The target is a PhnB-like domain-containing protein from Paracoccaceae: MNFTPYLTFNNNCAEAMAFYANVFGGEVTAMQTFGKSALAVNLPAEMHDLVMHASLRIGDQVIMASDDPSGNYTPPRGIQVQTGLPDFTTAQRVFDALAMGGEVKMPFEATPVTSGFGMVRDRFGIPWMVNCDAPI

The starting binder is an 86-residue minibinder: SKAKEFLKNALKLAEEIKEDEELKKVPGIIAYLFAKIVAKLFKDEPEELKEFINQLEEKEKEYENDPGIVDFLSYLIIFLKKFLSQ

This is the structural model for those sequences.
Amino acid sequence: MNFTPYLTFNNNCAEAMAFYANVFGGEVTAMQTFGKSALAVNLPAEMHDLVMHASLRIGDQVIMASDDPSGNYTPPRGIQVQTGLPDFTTAQRVFDALAMGGEVKMPFEATPVTSGFGMVRDRFGIPWMVNCDAPI
Amino acid sequence: SKAKEFLKNALKLAEEIKEDEELKKVPGIIAYLFAKIVAKLFKDEPEELKEFINQLEEKEKEYENDPGIVDFLSYLIIFLKKFLSQ
């Protein structure tokens, strides 16, 4: 049994997956656009670069994603992707990368209950919680 | 017809999904995305959308012994009927 996050993007899924691969040290293991699928001939040209399905591997974990082809994209609400990093320097670097062009909800900093915690919605619309997992 | 062309390529997509190690993990998600596109493109053509659904149902019966194909078609029919009723 496993849980696999499936993220939806507003025309920028390919860019987002490459960005997360760089930030987290992962690999994009699948990337299929509508334009390279059997559907291409039925679709207007502006839909061809939309990602139909993508898969990103980070260690033993997988994130899947696509672009929303409806034209009525809504950013995710009421959820967050939580990531725990092994030390403060690594967690700070990850938080800062996610925050670039995004919206910081809670600055990354140590507290009495964690060695580092912050919350940010990145420039692709994905909300993150970043924690430093090192013991206090 | 529009319905006939979409059916041809829906069947080709179903075969692509069946044979791809990554896509075959997510046939329902791909069917959902395709249904969203079809609902958008057939927005002003509800009778053509109904015809597409009917043709899919005929193919669903034809492919009943091929789970990889029929599962995708069944997902697609379910989602399209949902969008048509809205």

The site spans target strands (including Y6, M52 and H53), the stretch from F34 to M47, and the loop from D68 to G71. The binder faces it with helix 1, helix 2 and their connecting loop. All structures and binding effects here are inferred by computation, not observed. Each round edits the reference, the best design so far, and is compared with it.

Round 1 tries E5K's helix-1 site and two others, as E5→K + N9→D + L33→F. Binder E5 grazes target N42, N9 hydrogen-bonds to it, and L33 rests on target F34 and P69. Predicted binding is reduced. K5 and D9 preserve those contacts, while F33 trades target F34 for Y6 and S66, so the ring may fit this hollow poorly.

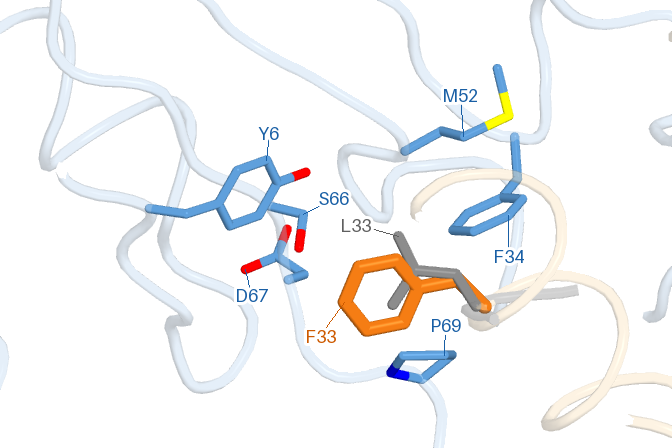
L33→F near target F34 and P69, with the old side chain gray, the new one orange and target residues blue. In every panel, a dashed line is a polar contact in that particular model; the text follows the consensus of the predictions, so the two can differ.

Round 2 makes E22→F + L33→I + L41→V. Binder E22 lies against target A30, L33 against F34 and P69, and L41 brushes N42 through P44. The design badly underperforms in silico. F22 makes only glancing contacts, I33 loses target P69, and V41 has no steady partner, suggesting looser packing at several points.

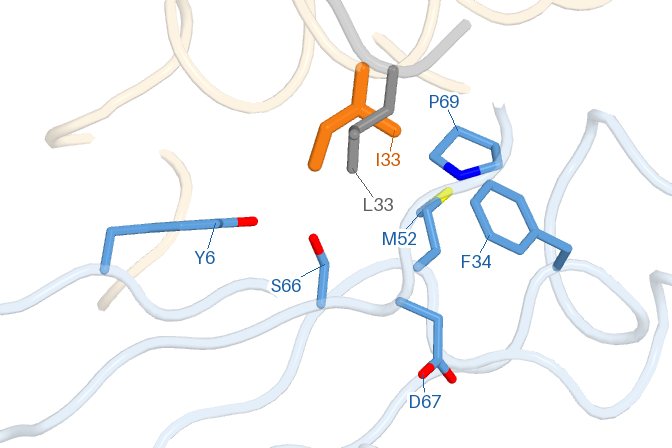
L33→I beside target F34, M52 and P69.

Round 3 is F6→L + E16→A + V26→G. Binder F6 touches target N42, E16 contacts S37 and hydrogen-bonds to the A38 backbone, and V26 meets H53 and M64. These edits are predicted to diminish binding sharply. L6 still reaches target N42, but A16 and G26 are probably too short to replace the lost contacts.

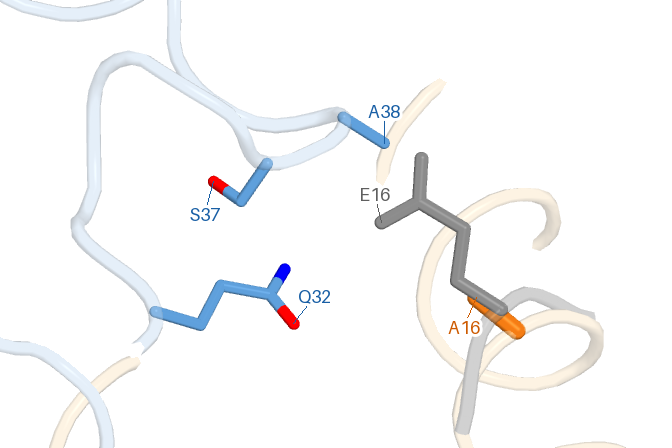
E16→A beside target Q32, S37 and A38.

Round 4 tests I37→L alone, in helix 2, where isoleucine sits on target F34 and P69. This is expected to hurt. L37 adds target L43 and M47, yet binder L33 loses both its partners. Moving the side-chain branch may disturb a neighbor enough to outweigh the gain.

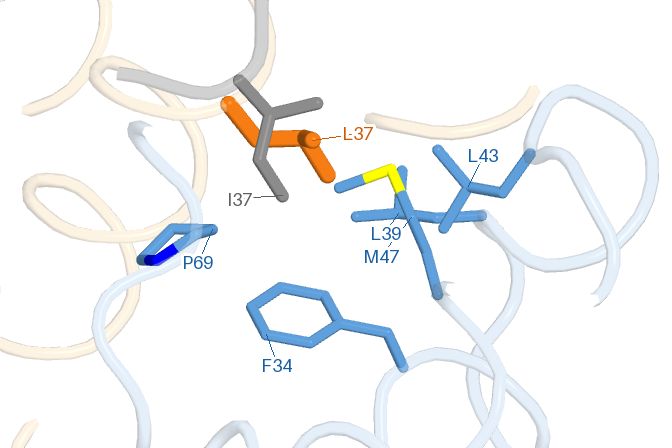
I37→L among target F34, L43, M47 and P69.

Round 5 combines E5→D + N9→H + L23→F. Binder E5 and N9 face target N42, and loop residue L23 nestles against Q32, M52 and H53. By the model, the result is much less likely to bind. D5 loses contact, H9 keeps its hydrogen bond, and F23 shifts toward target Y6, A54 and M64. Binder E16 also leaves target A38, so the bulkier residues may reseat the binder.

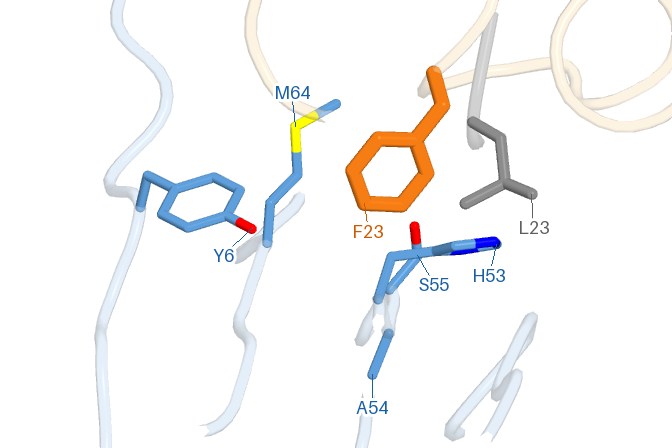
L23→F near target Y6, H53 and M64, with the old binder laid onto the new pose.

Round 6 brings F6→W + N9→S + L13→F, all in helix 1. Binder F6 and N9 contact target N42, while L13 touches L39 and M52. The trio is predicted to boost binding and becomes the reference. W6 and S9 retain target N42, and F13 adds S37. Larger rings around a small hydrogen-bonding residue may fill this surface better, though no edit can be credited alone.

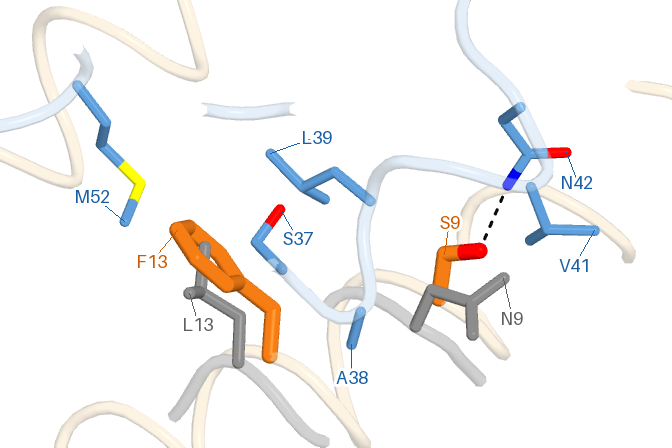
L13→F and N9→S near target S37, L39, N42 and M52.

Round 7 makes K40→R, where the helix-2 lysine lies against target M47 and S70. Predicted binding is improved, and the edit is kept. R40 still touches target S70 and now hydrogen-bonds to the P69 backbone. Arginine's broad tip carries several donors and likely reaches the carbonyl more easily.

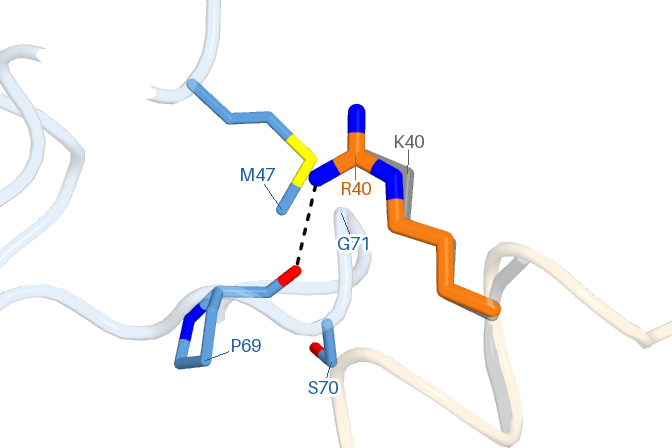
K40→R near target M47, P69 and S70.

Round 8 tries A10→I at a helix-1 position with no steady target contact. It underperforms in silico. I10 only skims target L39, while hydrogen bonds from binder E5 to target N42 and binder S9 to target A38 disappear. The added bulk may nudge the helix out of place.

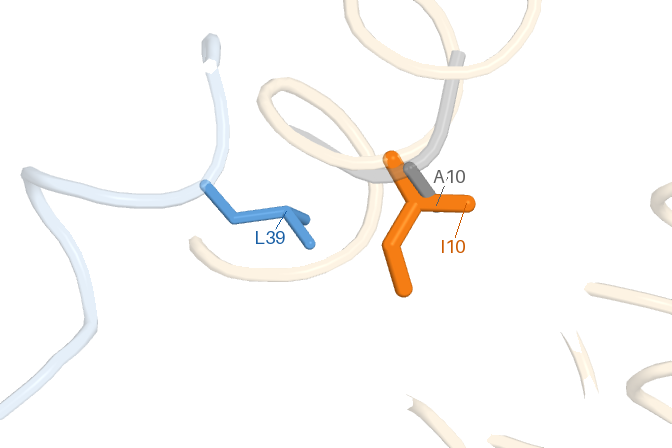
A10→I beside target L39.

Round 9 is S9→V + K36→V + R40→L. In the reference, binder S9 hydrogen-bonds to target A38 and N42, K36 forms a salt bridge with D68, and R40 bonds to the P69 backbone. The set is expected to hurt greatly. The replacements retain some packing, but hydrocarbon side chains cannot make these polar links, which plausibly explains the drop.

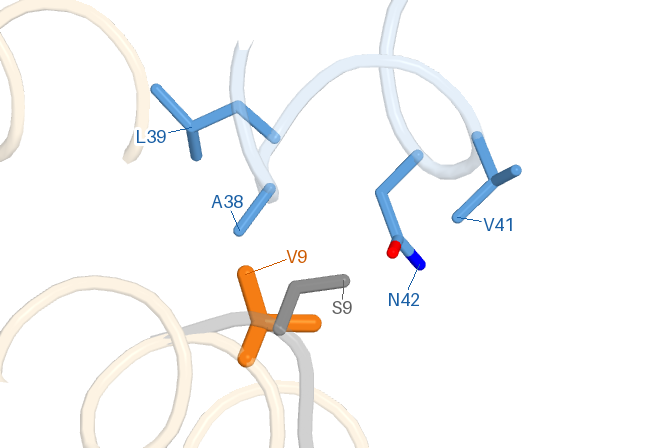
S9→V near target A38, L39 and N42.

Round 10 applies W6→E + V26→F + R40→H. Binder W6 leans on target N42, V26 on M64, and R40 on P69 and S70. Predicted binding is greatly reduced. F26 adds target H53, but E6 scarcely meets N42 and H40 only grazes M47. Histidine appears too short to take over arginine's backbone bond.

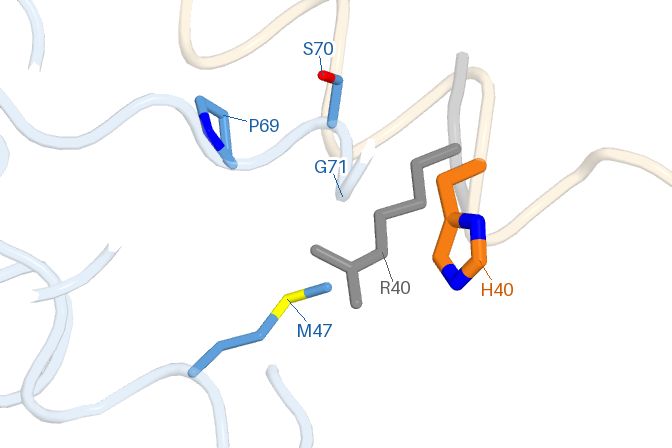
R40→H near target M47, P69 and S70.

Round 11 makes E5→N + F34→T + Q55→L. The backbone of binder E5 bonds to target N42, binder F34 touches target L39, and Q55, in helix 3, has no steady partner. This design outperforms in silico and is carried forward. All three positions keep their contact patterns. Binder W6 gains target L43, and binder L33 takes over target M52 from I30, but the contacts offer no clear explanation.

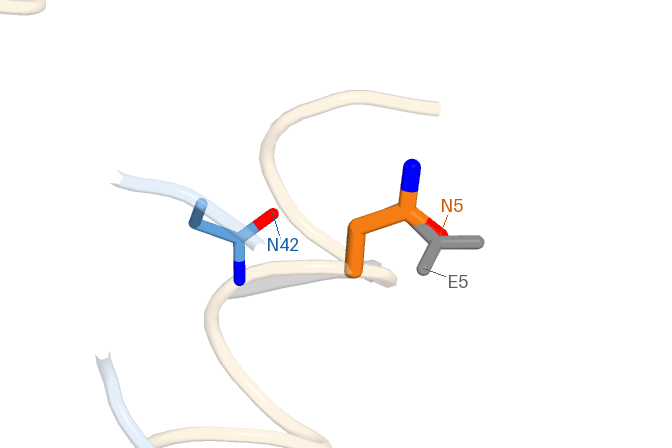
E5→N beside target N42.

Round 12 changes helix 2 with K36→D + R40→P + L41→W. Binder K36 pairs with target D68, R40 bonds to P69, and L41 covers P44 and M47. The design is far less likely to bind, by the model. D36 puts a negative charge beside target D68, P40 loses contact, and W41 keeps only P44. Repulsion and proline's strain on the helix probably both contribute.

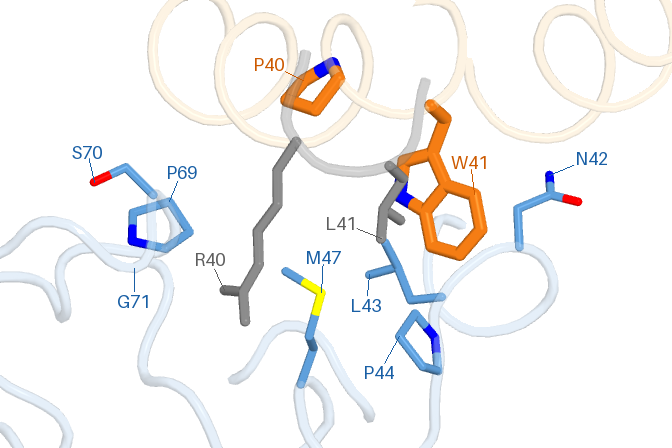
L41→W and R40→P near target P44, M47, P69 and S70.

Round 13 tests L41→F alone, again replacing the leucine on target P44 and M47. The edit is predicted to diminish binding. F41 adds target L43, but binder W6 loses that residue, and binder N5 and S9 each lose a hydrogen bond. The ring seems to displace helix 1.

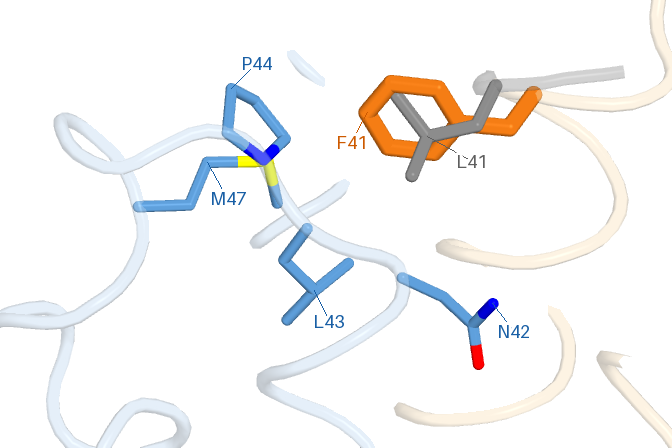
L41→F beside target L43, P44 and M47.

Round 14 combines F13→Y + L33→I + L41→F. Binder F13 touches target S37, L39 and M52, L33 touches F34, M52 and P69, and L41 touches P44 and M47. Predicted binding is reduced. Y13 and I33 keep the same partners, while the helix-1 losses of round 13 recur, so F41 may be responsible.

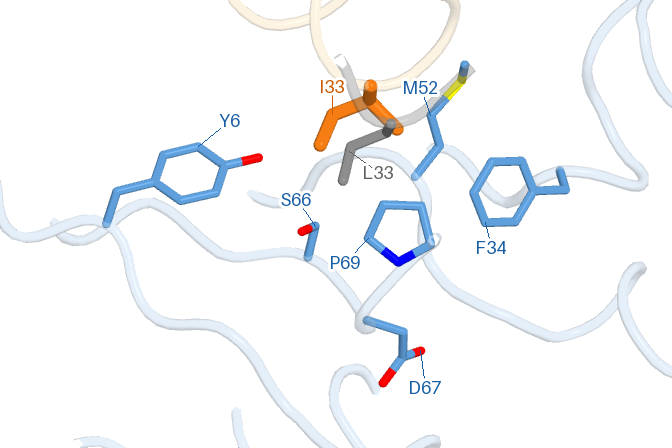
L33→I among target F34, M52 and P69.

Round 15 is E16→Y + D20→P + E22→Q. Binder E16 bonds to the target A38 backbone, D20 bonds to Q32, and E22 rests on A30. The combination is expected to hurt severely. Q22 stays on target A30, but Y16 abandons A38 for Q32 and P20 has no steady contact. Lost hydrogen bonds and a stiffened loop are possible causes.

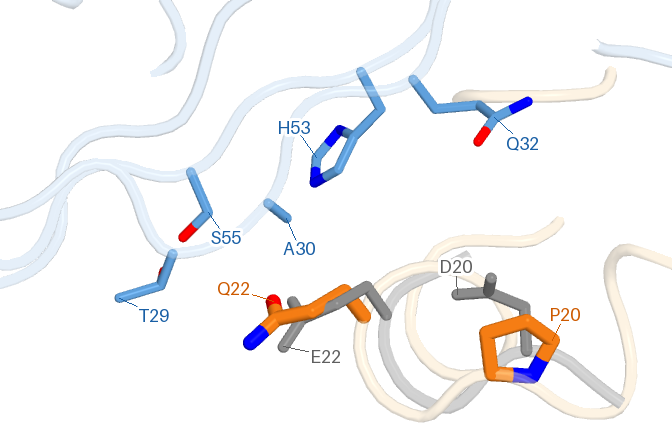
E22→Q and D20→P near target A30 and Q32.

Round 16 tries E16→K + E22→Y + I30→R. Binder E16 contacts target S37 and A38, E22 contacts A30, and I30 lightly touches M52 and H53. It underperforms in silico. R30 hydrogen-bonds to target Y6 and the M52 backbone, and Y22 moves to H53, but K16 has no steady partner. The new bonds apparently fail to offset the losses.

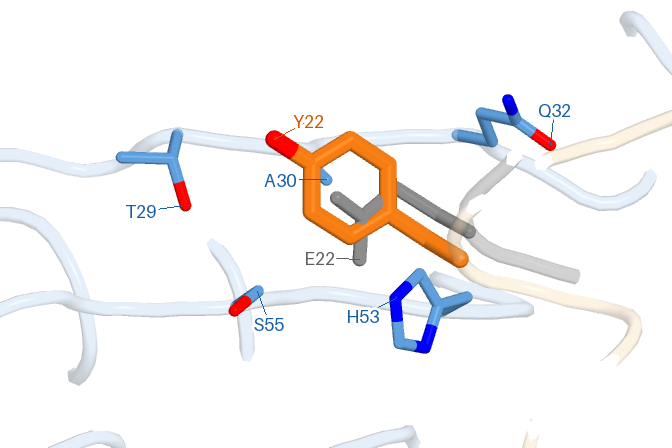
E22→Y near target A30 and H53.

The best design comes from round 11 and carries E5→N + F6→W + N9→S + L13→F + F34→T + K40→R + Q55→L. It has a confidently modelled interface and is predicted to bind far better than the start: SKAKNWLKSALKFAEEIKEDEELKKVPGIIAYLTAKIVARLFKDEPEELKEFINLLEEKEKEYENDPGIVDFLSYLIIFLKKFLSQ

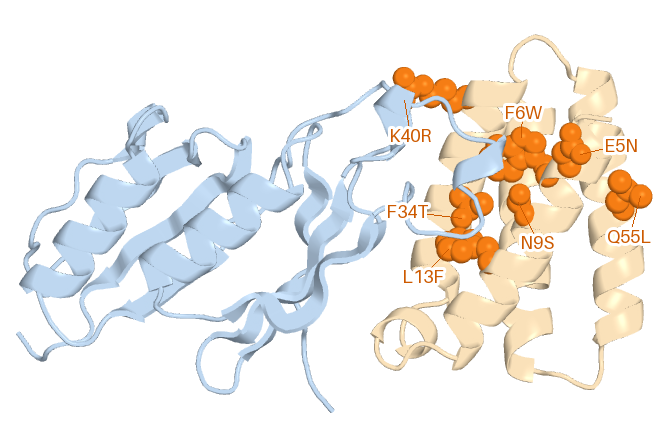
The final complex, with the target pale blue, the binder pale orange and side chains that differ from the start as orange spheres.

On helix 1, the predictions favor aromatics at binder positions 6 and 13 around target L39, a small polar residue at 9 for target A38 and N42, and glutamate at 16 for the A38 backbone. In the loop, they favor keeping D20, L23 and V26 against target Q32, M52, H53 and M64. On helix 2, they favor L33 and I37 on target F34 and P69, L41 on P44 and M47, lysine at 36 opposite D68, and arginine at 40 for the P69 backbone.

The predictions disfavor extra bulk at binder positions 10 and 41, leucine at 37, a negative charge facing target D68, and nonpolar replacements for the polar anchors. Only the preferences at 10, 37, 40 and 41 rest on single edits, so the others are less certain. Throughout, an added contact is worth checking against what it costs neighboring residues.